Mutating a minibinder against an Oligoflexus monooxygenase family protein

The target is a monooxygenase family protein from Oligoflexus, or possibly one domain of it.

Target sequence: MKETLVQRPDLDKAEHLTLIVGLSCRNLRGFLFMWMNVISFIWATKKAPGCTHILPGVISPFSILLVSYWTSPRDMMRFVKAPAHMRWMQFIYKHPRSLNLFNETYGRPQSANYINSPRGYAGSLKSEQGRDV

Starting binder: SIFDKMSKEEQAAFVKAMVKIFREAKARLNDTEDREENEMIAEQFEEAAKNGSIASYLDYLFSQ

A model of the two together, with the target as the first chain:
Amino acid sequence: MKETLVQRPDLDKAEHLTLIVGLSCRNLRGFLFMWMNVISFIWATKKAPGCTHILPGVISPFSILLVSYWTSPRDMMRFVKAPAHMRWMQFIYKHPRSLNLFNETYGRPQSANYINSPRGYAGSLKSEQGRDV
Amino acid sequence: SIFDKMSKEEQAAFVKAMVKIFREAKARLNDTEDREENEMIAEQFEEAAKNGSIASYLDYLFSQ
Repeated sequence: MKETLVQRPDLDKAEHLTLIVGLSCRNLRGFLFMWMNVISFIWATKKAPGCTHILPGVISPFSILLVSYWTSPRDMMRFVKAPAHMRWMQFIYKHPRSLNLFNETYGRPQSANYINSPRGYAGSLKSEQGRDV
Repeated sequence: SIFDKMSKEEQAAFVKAMVKIFREAKARLNDTEDREENEMIAEQFEEAAKNGSIASYLDYLFSQ
């Protein structure tokens, strides 16, 4: 177990959010929207101030999961209200039969374990050689 | 995005493959609420691929 611990969360950080967004397609319009925009979703989130890391995942050809890590609720809400994100939401609201969407926020993990490479929450922590978000 | 970095031929092939996957998987599941709309979009998309107008069609489709 010695090699499984990478880093402990900084206790001086007042806020941390893990955002999980799931999309699933209901029709072809939604299927095309999701797959033609998935890279844009990831890129915009990755570049958003306050987003330290994003983990995209594919559940099936019709469903994806995007996990993102944020330093503050304020920064996350700024991203949610940004023009690009609002345009995505306008599409979803205008075409309610196209996609299912859920959006859930969580705090820091209660515990964590990593074997070999740190991913997930540990990947959201900046290091001295750090990855910028 | 990665789609924008693809050639027109690669874009057309990618989109055609995605429409094929949708048609085959949805047909097998018998779970489509919008059959008529799906077929219209599929035909328009395949025509856009032939004409090299995929990007403009997607902009239209997603702005509606």

All structures and effects described here come from computer prediction, not measurement, and real binding may differ.

1. In the binder's first helix, F22 packs against target N27, L28 and F31. What does F22D do? Predicted binding is weaker, and the starting design remains the current lead. The candidate cannot be placed reliably, probably because a small, charged side chain is a poor substitute for a ring on this largely hydrophobic patch.

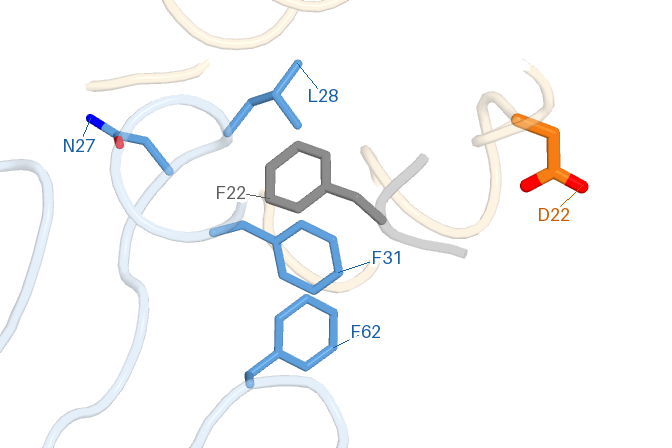
F22D, overlaid on the earlier design's pose near target N27, L28, F31 and F62, with the old side chain gray, the new one orange and target residues blue. Here and below, any dashes link polar atoms that lie close in one sampled model; the discussion ignores those that don't recur across predictions.

2. How does F22K, which offers the same three target residues a longer, positive side chain, compare with the start? Computed binding goes down, again without a dependable pose, and the mutation is dropped. The patch seems to suit neither charge.

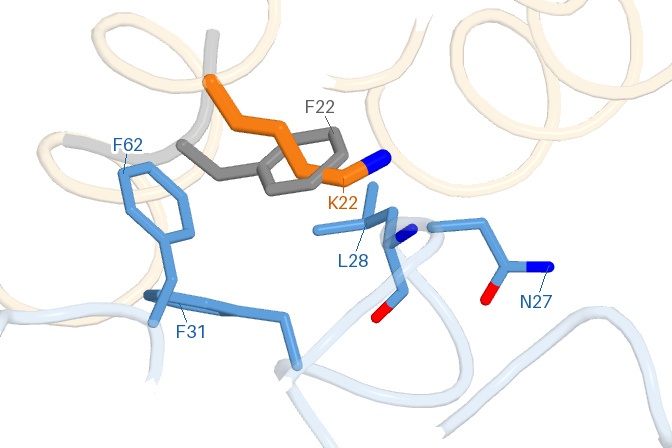
F22K beside target N27, L28, F31 and F62.

3. Two binder loop residues, I2 and E33, rest on target I39 and graze target R97, respectively. What follows from I2L with E33D? The modelled interface improves, and this candidate becomes the current lead. Neither new residue holds a steady contact, although binder I21 now packs against target F31. A subtle repositioning may be responsible, but neither mutation can be credited alone.

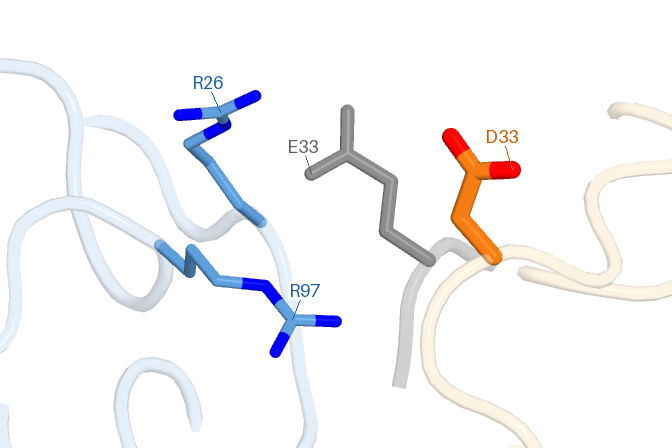
E33D with target R26 and R97.

4. Binder L29, in helix 1, touches target F62, while binder L61, in helix 3, lies against target R29. What is the effect of L29I plus L61F? The pair is expected to reduce affinity sharply and is discarded. No reliable pose emerges. Branching near the backbone at 29 or extra bulk at 61 could each spoil the fit.

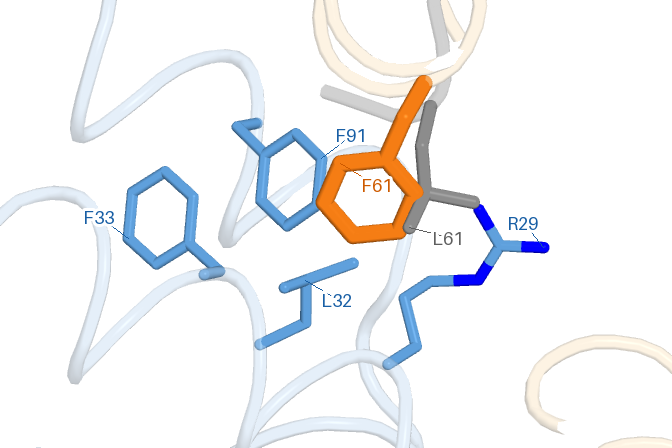
L61F among target R29, L32, F33 and F91.

5. Binder loop residue F3 contacts target M36. In helix 1, I21 meets target F31, and F22 meets target N27, L28, F31 and F62. How do F3M, I21L and F22H fare together? Predicted binding is stronger, and all three enter the current lead. M3 only brushes target M36, and L21 stays on target F31. H22 keeps all the old ring's partners and adds a hydrogen bond to the backbone of target L28, a plausible benefit that this candidate does not isolate.

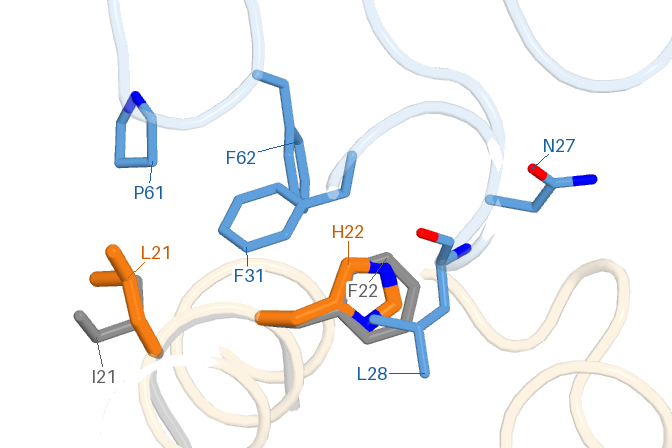
F22H and I21L with target N27, L28, F31, P61 and F62.

6. What happens when L29Y puts an aromatic ring where the helix 1 leucine touches target F62? The modelled interaction gets much weaker, so leucine stays. Y29 lies on target S60 and P61 instead, and binder L58 loses target L32. The larger side chain may not fit the leucine's place, shifting the binder.

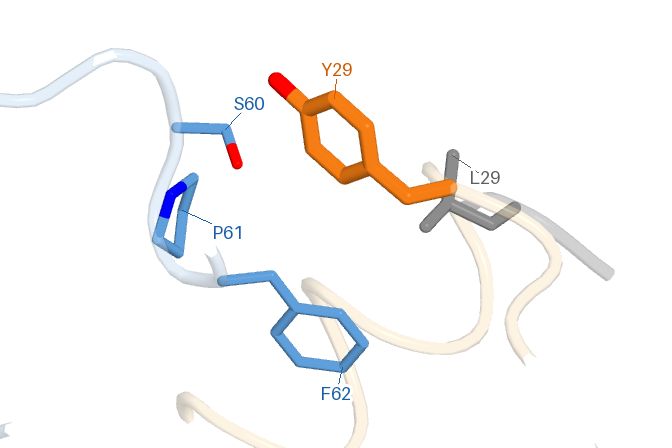
L29Y near target S60, P61 and F62.

7. Binder H22 packs on the patch around target L28 and bonds to its backbone. Loop residue D34 hydrogen-bonds to target N27 and forms a salt bridge with target R97, and F45 in helix 2 covers target L32. What do H22V, D34L and F45N do? Computed binding goes down steeply, and the current lead stands. The pose becomes uncertain. Two rings and several polar links are removed at once, so the cost cannot be divided among them.

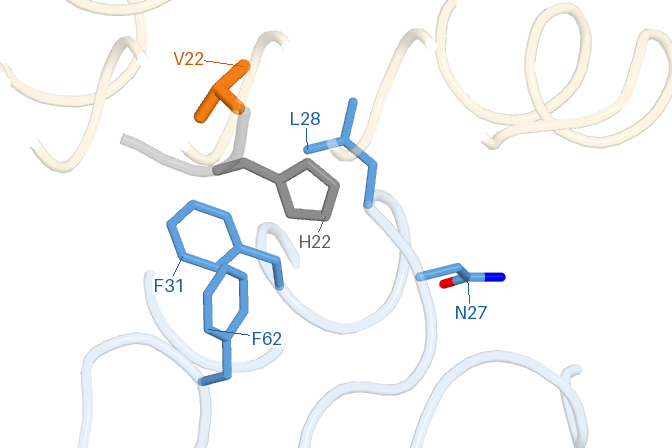
H22V facing target N27, L28, F31 and F62.

8. Binder M3 lightly touches target M36, and N38 in helix 2 packs against target L28 and hydrogen-bonds to its backbone. What comes of M3I with N38T? The modelled interface deteriorates badly, and neither is kept. I3 packs on target M36, and binder Q64 gains a hydrogen bond to target R29. T38 still touches target L28 but lacks the backbone bond, perhaps being too short. That loss is the likelier cause, though unproven.

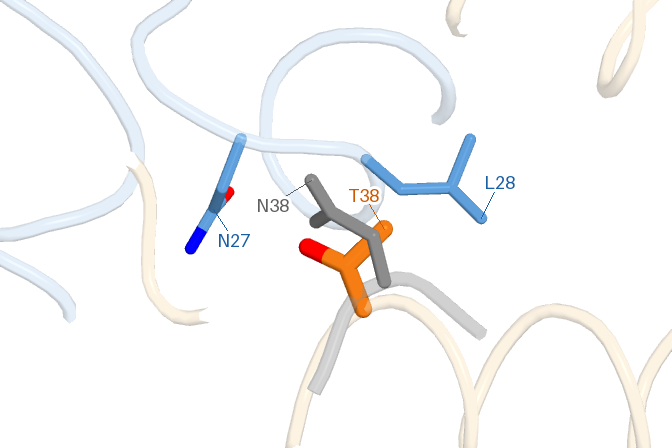
N38T next to target N27 and L28.

9. In helix 1, binder A25 sits against target P61 and F62. What does A25E change? It is expected to enhance affinity and joins the current lead. E25 has the same partners, and its longer side chain may cover them better while leaving the charge in water. Elsewhere, binder M3, M18 and V19 gain packing on target M36, W35 and L28, respectively, while binder L21 and L58 lose some.

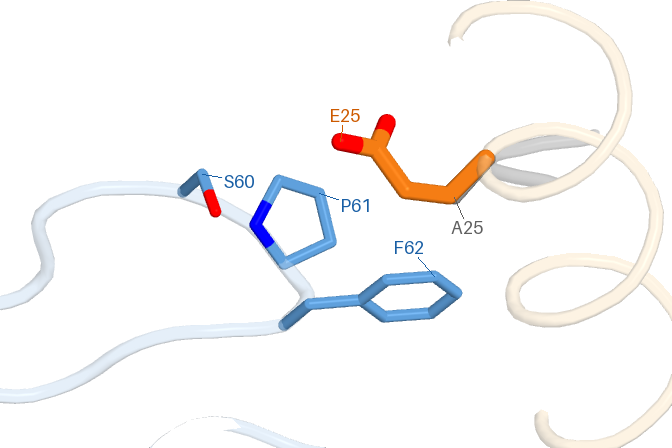
A25E by target S60, P61 and F62.

10. Binder I41, in helix 2, packs against target L28. How does I41Y compare with the current lead? Predicted binding is far weaker, and isoleucine is retained. Y41 touches target L28 and R29 and hydrogen-bonds to the latter, but binder K26 and D34 lose their hydrogen bonds to target R26 and N27. The bulky ring apparently gains one bond at the expense of others nearby.

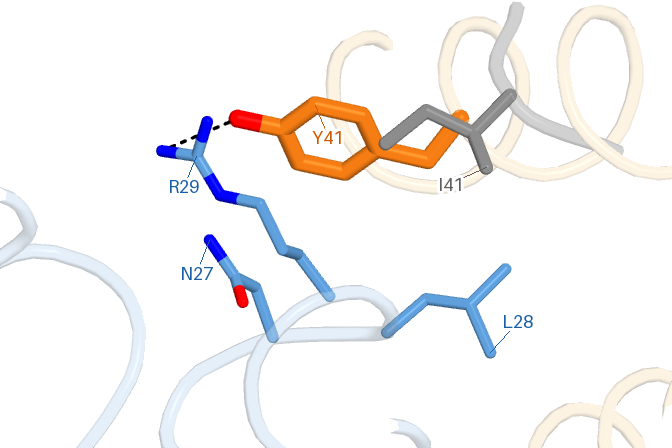
I41Y with target N27, L28 and R29.

11. Binder L21, in helix 1, now makes only glancing contact with target F31. What does restoring the original residue, L21I, do? Computed binding goes up, making this the current lead. I21 packs against target F31 and binder L58 regains target L32, although binder M18 and V19 lose target W35 and L28. Isoleucine's shape seems to meet the target ring better.

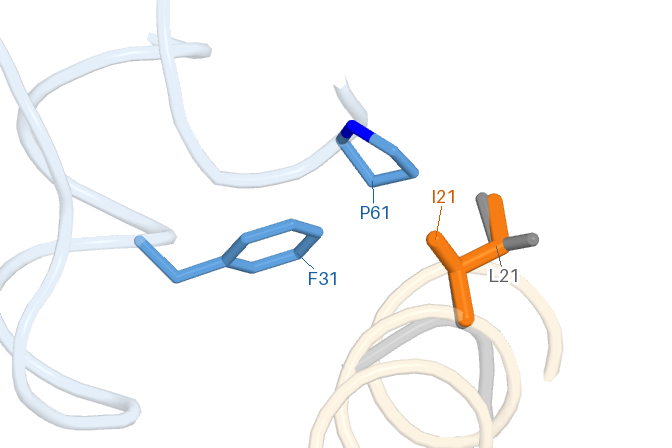
L21I near target F31 and P61.

12. Binder H22 touches target N27, L28, F31 and F62 and bonds to the L28 backbone. What is the result of H22F alone? The modelled interaction gets weaker, so histidine stays. F22 keeps all four packing partners but cannot form the hydrogen bond, which suggests that this bond is histidine's advantage.

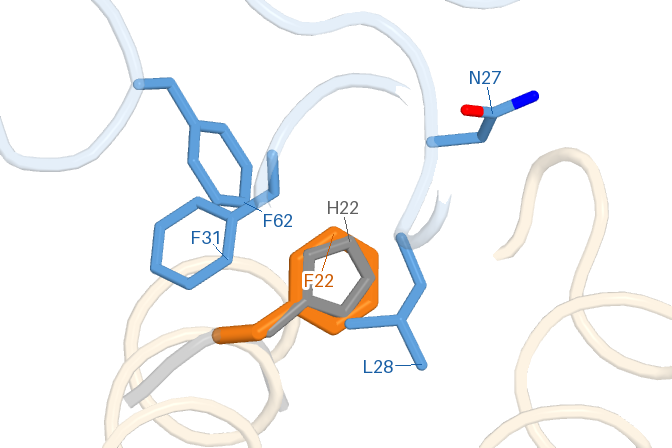
H22F against target N27, L28, F31 and F62.

13. The binder's terminal residue, Q64, hydrogen-bonds through its backbone to target K94. What does Q64E do? It is expected to reduce affinity and is not adopted. E64 only skims target R29, K94 and H95, the hydrogen bond is gone, and binder L58 loses target L32. The added charge may reposition the tail without finding a stable partner.

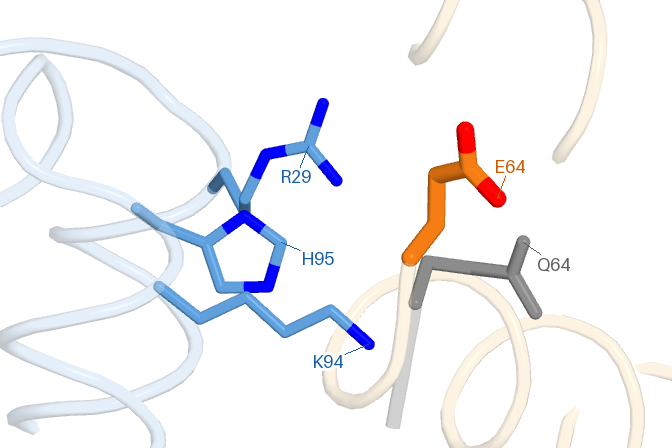
Q64E near target R29, K94 and H95.

14. Binder E25 lies on target P61 and F62, N38 bonds to the backbone of target L28, and F45 packs on target L32. How does the combination of E25D, N38L and F45R fare? Predicted binding is much weaker, and all three are rejected. The candidate has no trustworthy placement. Shortening residue 25, removing the amide at 38 and putting a charge against a leucine could all contribute.

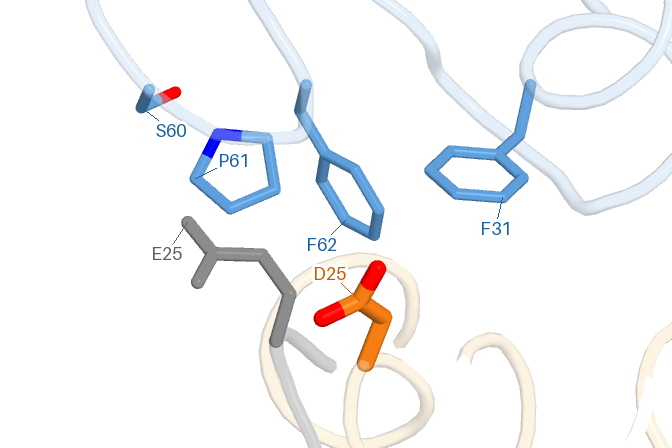
E25D, overlaid on the earlier design's pose, with target F31, S60, P61 and F62.

15. Binder Q44, in helix 2, has no lasting contact with the target. What follows from Q44E? Computed binding is essentially unchanged, and the current lead is kept. E44 finds no steady partner either, so its charge probably matters little.

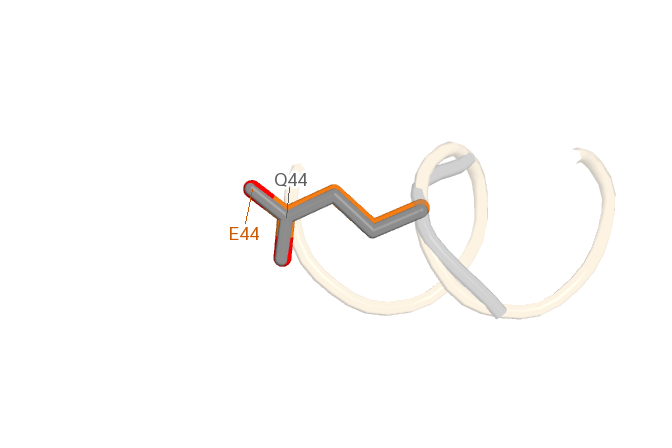
Q44E, with no target residue close enough to draw.

16. Binder H22 holds its patch and its bond to target L28, while loop residue D33 has no steady partner. What happens when H22F comes with D33E? The modelled interaction stays about level, and the current lead is unchanged. F22 again packs without the hydrogen bond, but E33 forms a salt bridge with target R26, and binder M18 gains target M36. Since H22F alone lowers predicted binding, the longer acid seems to compensate.

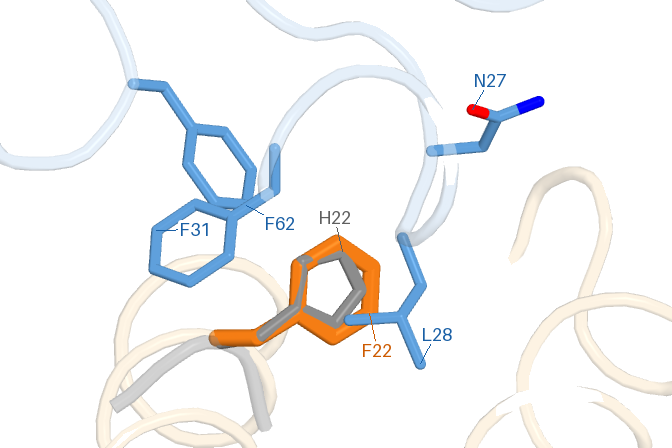
H22F, in the candidate that includes D33E, with target N27, L28, F31 and F62.

17. In helix 1, binder H22 and K26 bond to the backbone of target L28 and R26, respectively, and both touch target F62. In helix 3, L58 packs on target L32 and M36. What do H22L, K26M and L58Y do? The modelled interface deteriorates severely, and the candidate is set aside. Its position is unresolved. Losing two hydrogen-bonding side chains or crowding at 58 could explain this.

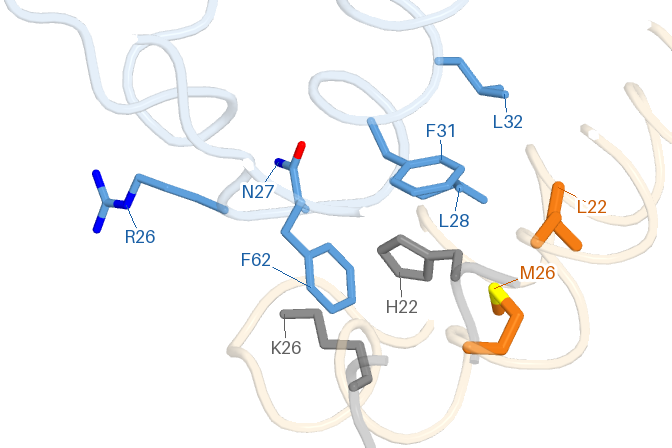
H22L and K26M among target R26, N27, L28, F31, L32 and F62.

18. Binder E25 covers target P61 and F62, and F45 covers target L32. What is the effect of E25G with F45L? Computed binding goes down a long way, and neither is carried forward. G25 hardly reaches target F62, L45 hardly reaches target L32, and binder K26 and L58 lose those same two partners. Both smaller residues probably leave gaps, and glycine may also loosen helix 1.

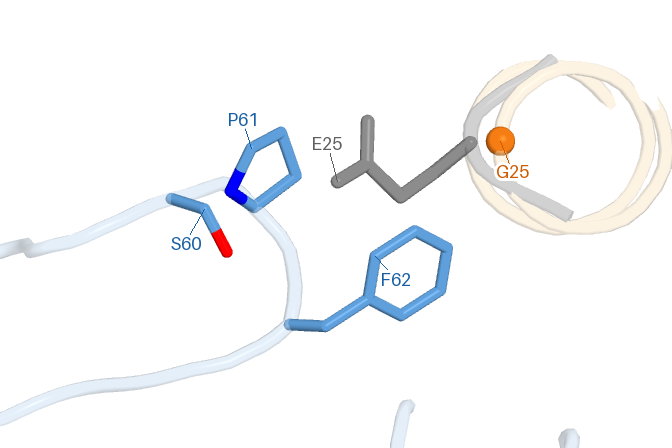
E25G beside target S60, P61 and F62.

19. Binder I21 packs on target F31, and E37 in helix 2 forms a salt bridge with target R29. How do I21V and E37D compare with the current lead? Predicted binding is weaker, so both are dropped. V21 still meets target F31, but D37 loses the salt bridge, and binder D34 loses its hydrogen bond to target N27. Aspartate's shorter reach is a likely cause, though the valine may contribute.

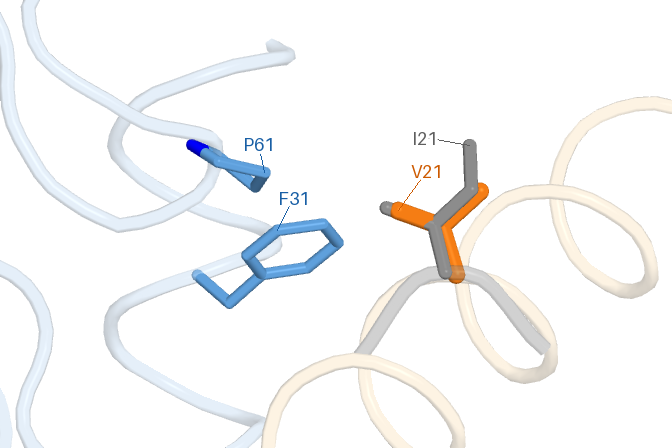
I21V near target F31 and P61.

The best design overall is candidate 11, which differs from the start by I2L, F3M, F22H, A25E and E33D. Its predicted binding is far stronger than the starting design's, and its interface is modelled with confidence.

Final binder: SLMDKMSKEEQAAFVKAMVKIHREEKARLNDTDDREENEMIAEQFEEAAKNGSIASYLDYLFSQ

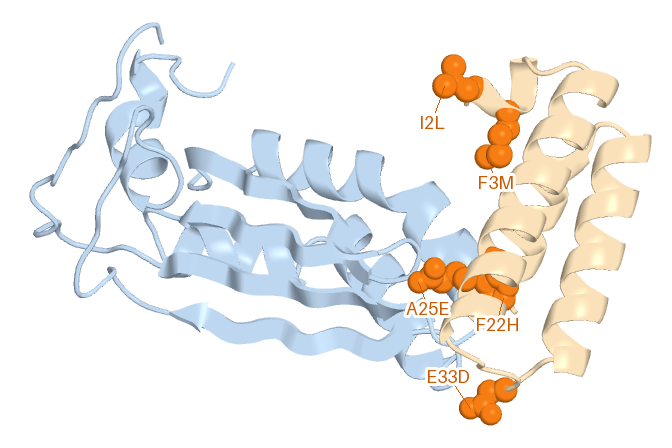
The final complex, with the target pale blue, the binder pale orange and side chains that differ from the start as orange spheres.

The predictions favor a binder that covers the target's hydrophobic L28, F31, L32, F33 and M36 with closely fitting nonpolar side chains, here M3, F14, M18, I21, I41, F45, L58 and F62. Isoleucine does better than leucine at binder position 21. Position 22 favors histidine, a ring that also bonds to the backbone of target L28. Against the target's P61 and F62 loop, glutamate is preferred at binder position 25, with leucine at 29.

Around this core, the favored designs keep their polar links, although most are not tested singly. Binder K26 and N38 bond to the backbone of target R26 and L28, binder D34 reaches target N27 and R97, binder E37 pairs with target R29, and the backbone of binder Q64 meets target K94.

The predictions argue against aspartate or lysine at binder position 22, tyrosine at 29 or 41, and glutamate at 64. With less certainty, since the evidence comes from combined mutations, they also disfavor shortening E25 or E37 and replacing N38 or F45. A new contact is worth little in these models if it displaces the existing ones.